A binder at this site has to cover a largely β-strand surface where aromatic and aliphatic side chains lie beside lysines and acidic residues. Burying the nonpolar groups is favorable, but any charge buried with them needs a partner to replace the water it loses. The target is nicotinic acid mononucleotide adenyltransferase from Flavobacteriales, and the binder is a nanobody.

Target sequence: MRKIVLVLMMLFVGLVYSQEDKKVTYEQKGDLVQATYYYDNGQVEQQGFFKQEKLHGEWKYYNEEGKEIAVGSYNLGKKVGKWTFKNDDSTKEVEYLDGKVINVSEVANSGS

Starting nanobody: QVQLQESGGGLEQAGDSLRLSCAASGLTSSSYVLGWFRQAPGKEREFVAYISSIGGSTYYTNSVKGRFTISRDNAKNTVYLQMNSLKPEDTAVYYCARSISLINSDDEHTYRYWGQGTQVTVSS

Nothing here is measured in a lab: the structures and the outcomes are both computed. Numbering is sequential along each chain and follows no antibody scheme. Each round mutates the best design so far, called the reference, and is compared with it.

At the start, CDR1 meets target Y39, E45 and E64, and CDR2 touches target K22. CDR3 supplies the rest, reaching from target Y37 and L55 across to V94, V101 and V104.

## Round 1: T28V, S29E

The CDR1 pair T28V and S29E scores below the reference. Binder T28 hydrogen bonds to target E64, and S29 to target E45. Valine has no hydroxyl, and glutamate would put a negative charge beside an acid. Either could be responsible, but the variant has no reliable pose to check.

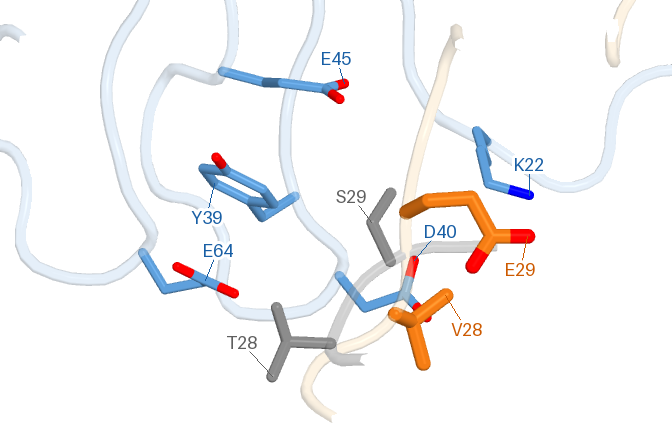
T28V and S29E near target Y39, E45 and E64, with old side chains gray, new ones orange and target residues blue. Only one of the repeated predictions is pictured each time, with dashes for its possible hydrogen bonds; the discussion ignores those that don't recur across predictions.

## Round 2: G55L, S105I

Combining G55L with S105I is predicted to be deleterious. Binder G55, in CDR2, has no consistent contact, while S105 hydrogen bonds to target K79. Lost polarity or added bulk may matter, though the modelled complex is too uncertain to tell.

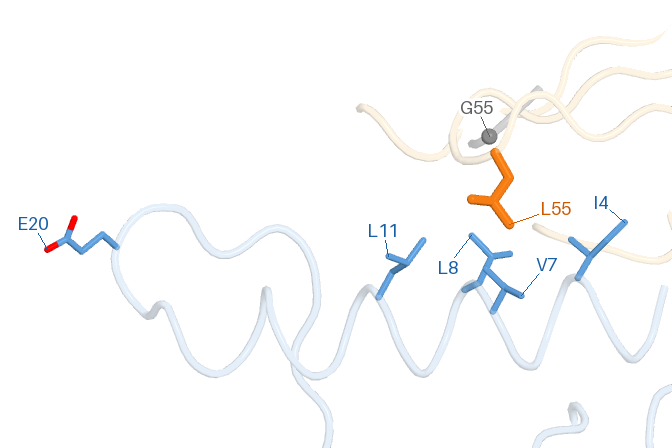
G55L with target I4, V7, L8 and L11.

## Round 3: S29F, D107L, H109A

With S29F, D107L and H109A, the modelled interaction gets much weaker. These remove the groups that hydrogen bond to target E45 and Y96, along with the ring that lies against target V94, V101 and V104. No dependable pose remains, and the loss cannot be assigned to one mutation.

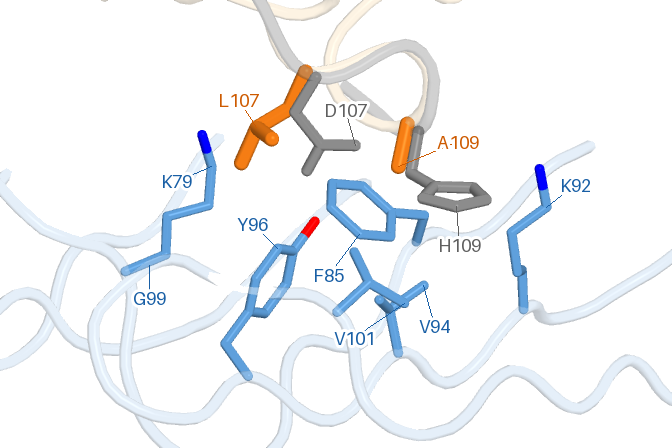
D107L and H109A overlaid on the reference pose, near target V94, Y96 and V101.

## Round 4: S29F, L102N, S105L

The predicted effect of S29F, L102N and S105L is strongly negative. Hydrophobic residues replace the serines that bond to target E45 and K79, and an amide replaces the leucine resting on target Y37. Each swap plausibly mismatches its surroundings, although the variant cannot be placed with confidence. The starting design is still the reference.

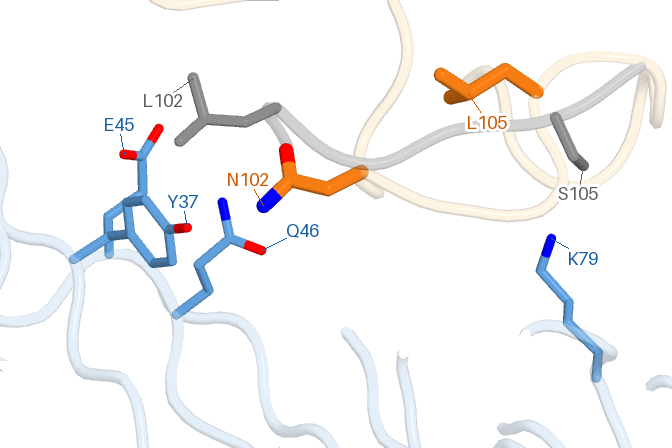
L102N and S105L overlaid on the reference pose, near target Y37, Q46 and K79.

## Round 5: S31E, H109F, T110D

Together, S31E, H109F and T110D score above the reference. The pose shifts, and binder F109 keeps the histidine's contacts with target V94, V101 and V104 while adding F85 and K92. Binder D110 forms a salt bridge with target K79, where threonine only made packing contact. Binder E31 finds no steady partner, so the gain probably comes from a more hydrophobic ring on the valines, the charge pair, or both. All three mutations carry forward.

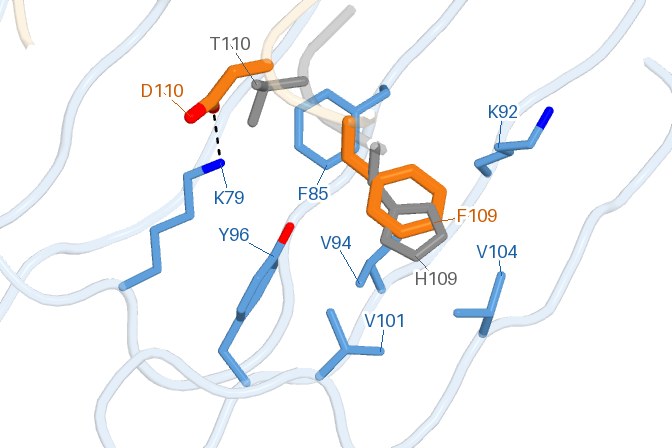
H109F and T110D with target K79, F85, K92, V94, V101 and V104.

## Round 6: S30R, D107I

S30R with D107I is predicted to be highly deleterious. In the current reference, binder S30 hydrogen bonds to target E45, and D107 both pairs with target K79 and hydrogen bonds to target Y96. Isoleucine can do neither of the aspartate's jobs. Without a trustworthy pose, the arginine's part is unknown.

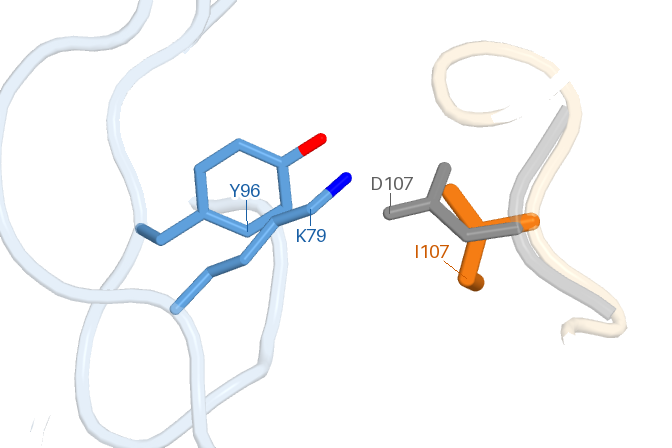
D107I overlaid on the reference pose, beside target K79 and Y96.

## Round 7: S29Y, I100L, F109I

The variant carrying S29Y, I100L and F109I scores far below the reference. Binder S29 only grazes the target, I100 rests on target Y61, and F109 covers the valine patch. Isoleucine keeps position 109 hydrophobic but may not span what a flat ring does. That is tentative, since the other two side chains also change shape and the pose is unresolved.

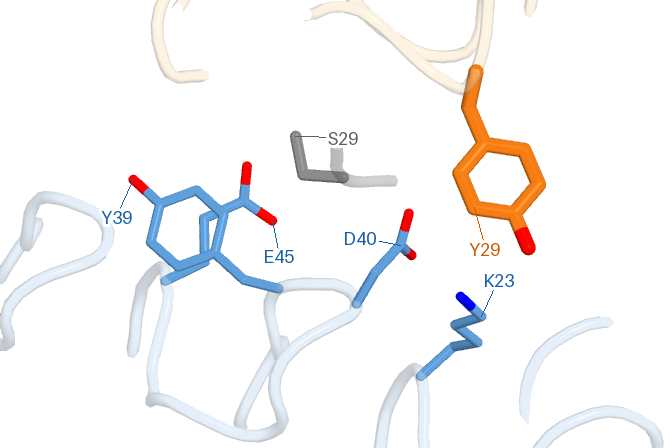
S29Y overlaid on the reference pose, near target Y39, D40 and E45.

## Round 8: S57N, D107I

The modelled interaction gets much weaker with S57N and D107I. The variant has no convincing pose, but binder S57 has no regular contact to lose, which points to D107I. Every variant that replaces this aspartate fares badly, suggesting that its bonds to target K79 and Y96 matter, though it is never changed alone.

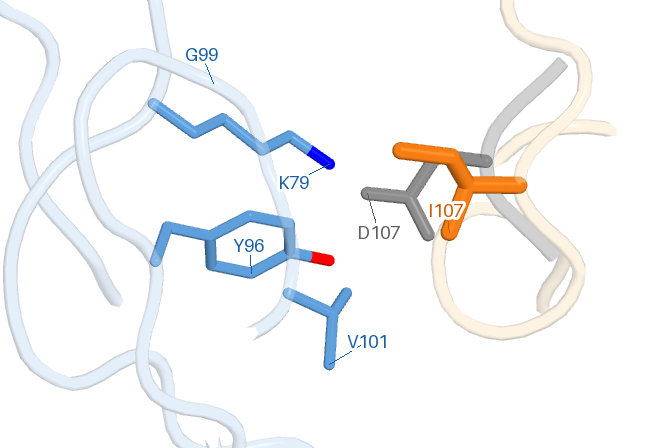
D107I with target K79, Y96, G99 and V101.

## Round 9: L102F, I103Y

L102F plus I103Y is predicted to be beneficial. Binder Y103 keeps the isoleucine's contact with target L55, reaches target F50 and hydrogen bonds to target Y37. Tyrosine seems well suited to a hydrophobic spot with a hydroxyl at its edge. Binder F102 stays on target Y37 and Q46 while trading W59 for E45, and in the shifted pose T28 regains packing against target E64. Both mutations enter the reference.

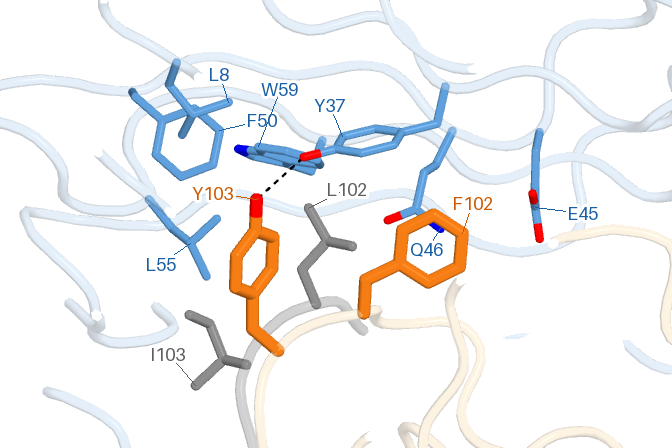
L102F and I103Y with target Y37, Q46, F50 and L55.

## Round 10: G26Y, T28S, Y103S

For G26Y, T28S and Y103S, the predicted effect is strongly negative. Binder S103 only brushes target L55 and Y74, apparently too short to replace the ring or reach target Y37. The pose moves, and binder S28 bonds to target E45 instead of D40 and E64, while Y26 finds no lasting contact. Losses in both loops may contribute.

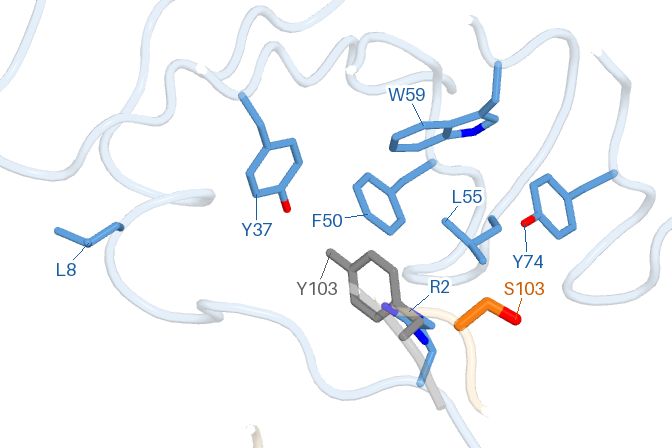
Y103S with target Y37, F50, L55 and Y74.

## Round 11: T28S, F109S

The pair T28S and F109S scores far below the reference. Position 28 keeps a hydroxyl and loses a methyl group, whereas position 109 loses the whole ring that covers target F85 and the valines. The ring is the likelier cause, but no reliable pose confirms it, and T28S is also part of the large drop in round 10.

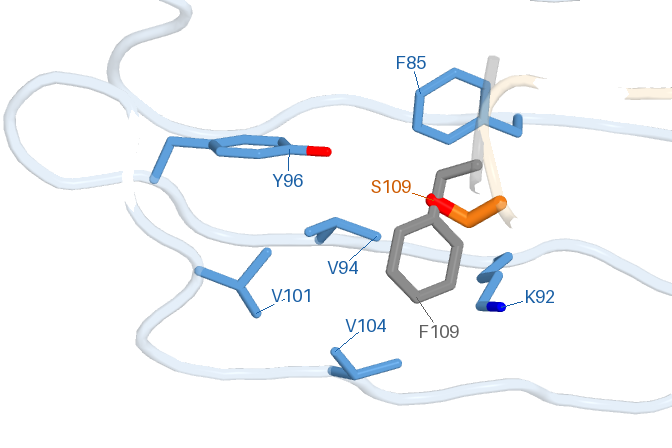
F109S with target F85, K92, V94, V101 and V104.

## Round 12: I54S, S101T, R112Y

With I54S, S101T and R112Y, the modelled interaction gets weaker. Binder Y112 lies against target I69 and N87 but lacks the arginine's hydrogen bond to the target K86 backbone. Binder T101 meets target Y61, and position 54 stays unengaged. As the pose shifts, target E45 gains binder Y32 but loses S29 and its salt bridge with R98, and binder T28 loses its backbone bond to target D40. The new contacts apparently do not repay those losses.

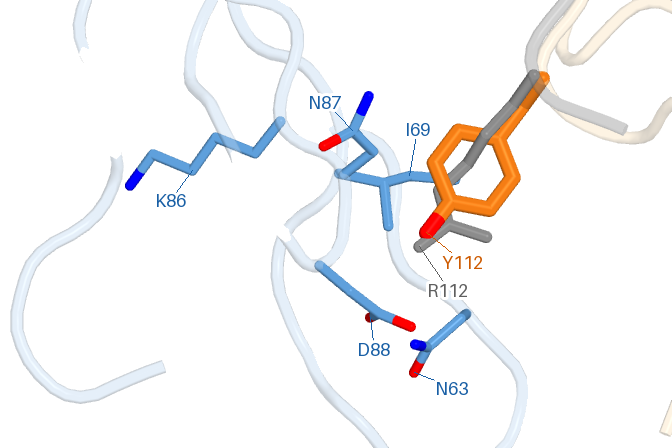
R112Y with target I69, K86 and N87.

## Round 13: T28H, I54W, R112I

The set T28H, I54W and R112I is predicted to be strongly deleterious. Binder I112 still contacts target I69, but its side chain cannot bond to the target backbone at K86. Binder H28 gives up the threonine's hydrogen bonds, and W54 gains nothing steady. In the altered pose, target E45 again loses binder S29 and R98 and now sits near binder E31, a probable repulsion.

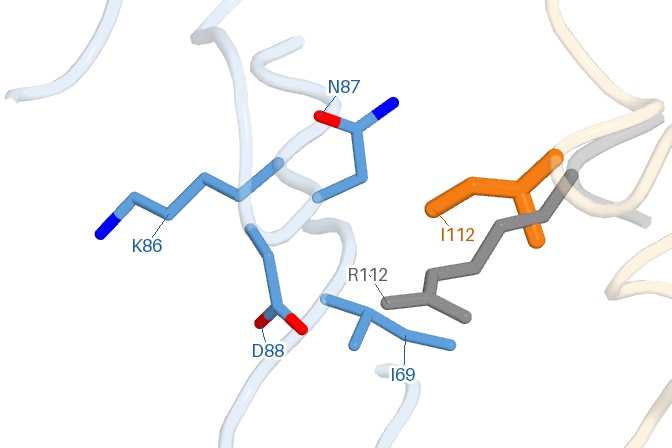
R112I with target I69, K86, N87 and D88.

## Round 14: G55S, F102L, S105A

The predicted effect of G55S, F102L and S105A is positive. The restored binder L102 sits on target Y37 and Q46, and neither S55 nor A105 has a consistent contact. Elsewhere, binder S29 settles against target Y39, and N104 hydrogen bonds to the target G77 backbone. The mutated residues' own contacts do not explain the gain, which may be indirect. All three carry forward, and the fact that F102 can be given up suggests that Y103 is the useful half of round 9.

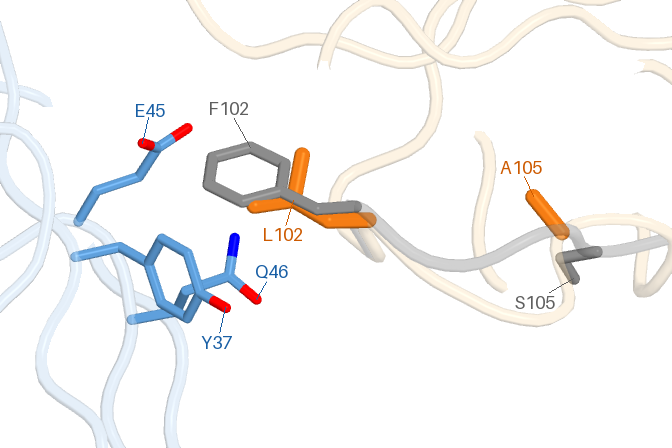
F102L and S105A with target Y37, E45 and Q46.

## Round 15: I100M, D110N, R112F

I100M, D110N and R112F together score far below the reference. Binder M100 leaves target Y61 and F85 for Y39 and E45. Binder N110 holds target K79 by a hydrogen bond in place of a salt bridge, and F112 gains nonpolar contacts but loses the bond to target K86. The shifted pose also takes binder L102 off target Y37 and Q46. Even modest changes of shape and charge may be costly here, though their shares cannot be separated.

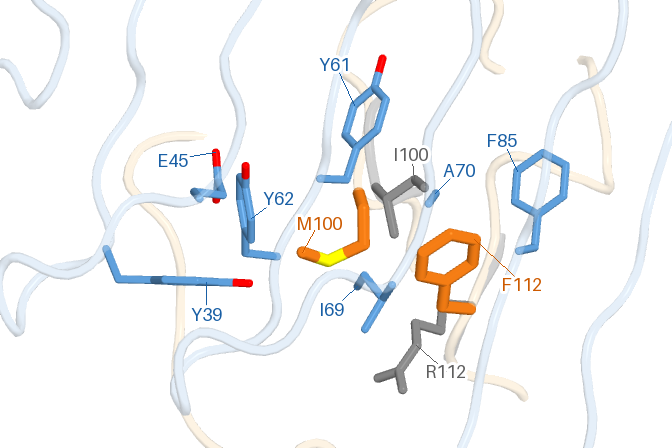
I100M and R112F with target Y39, E45, Y61, I69, A70 and F85.

## Round 16: E31N, S101T, N104R

The combination of E31N, S101T and N104R is predicted to be neutral. Binder N31 hydrogen bonds to target E45 and the K23 backbone and touches target Y37, while T101 rests on target Y61. Binder R104, however, loses the asparagine's bond to target G77. Gains and losses may cancel, or these contacts may count for little. The reference is unchanged.

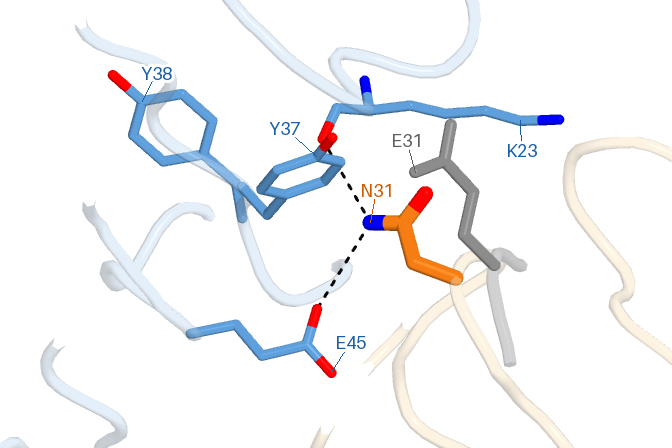
E31N with target K23, Y37, Y38 and E45.

## Round 17: E31A, Y113A

E31A with Y113A scores about level with the reference. Binder E31 only skims target Y37 and E45, and Y113 has no stable contact, which probably explains why both can be shortened. Binder S29 also comes off target Y39 without evident cost. Neither mutation is kept.

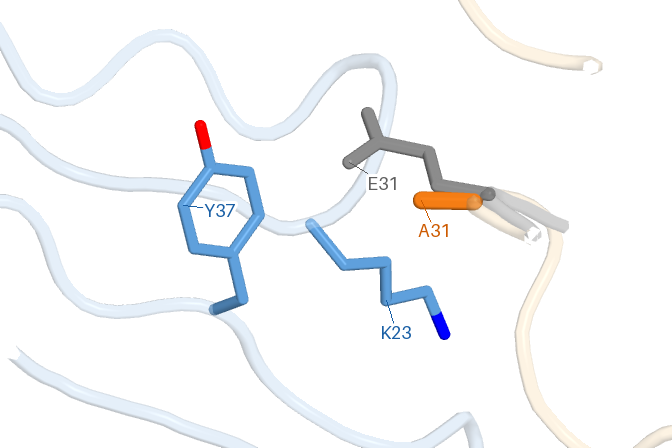
E31A with target K23 and Y37.

## Round 18: F109I, D110Y, Y113R

The modelled interaction gets much weaker with F109I, D110Y and Y113R. The binder loses both its ring on the target's valine patch and a carboxylate paired with target K79. These losses seem the likeliest causes, but the pose is uncertain, and tolerance of alanine at position 113 does not imply tolerance of arginine.

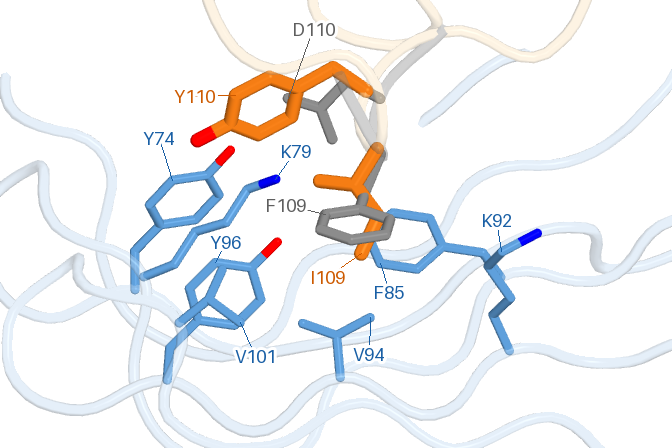
F109I and D110Y overlaid on the reference pose, near target K79, F85, V94 and V101.

## The design and its interface

The best design overall is the reference from round 14, which scores far above the start and has a confidently predicted interface. It carries S31E, G55S, I103Y, S105A, H109F and T110D, with position 102 back at leucine.

Final nanobody: QVQLQESGGGLEQAGDSLRLSCAASGLTSSEYVLGWFRQAPGKEREFVAYISSISGSTYYTNSVKGRFTISRDNAKNTVYLQMNSLKPEDTAVYYCARSISLYNADDEFDYRYWGQGTQVTVSS

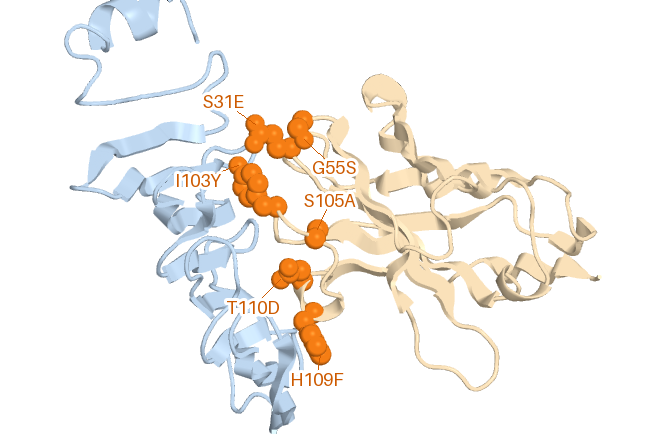
The whole final complex, with the target pale blue, the binder pale orange and side chains that differ from the start as orange spheres.

Because mutations always come in groups, the preferences at single positions are inferences. The predictions favor a CDR3 with aromatic anchors: phenylalanine at 109 over target F85, V94, V101 and V104, and tyrosine at 103 against target F50 and L55, bonded to target Y37. Aliphatic binder residues I100 and L102 suit target Y61 and Y37, and no ring is needed at 102.

Around this packing, the predictions favor matched polar groups. Binder aspartates at 107 and 110 pair with target K79, R98 pairs with target E45, and R112 bonds to the target K86 backbone. In CDR1, threonine at 28 holds target D40 and E64. Binder positions 31 and 113 appear to have the most latitude, and small residues serve at 55 and 105.

The changes to avoid, by these predictions, are shrinking the binder's rings at 103 and 109, removing the acids at 107 and 110, putting bulky or acidic residues at 29, and trading the hydrogen bonds of T28 or R112 for more hydrophobic surface.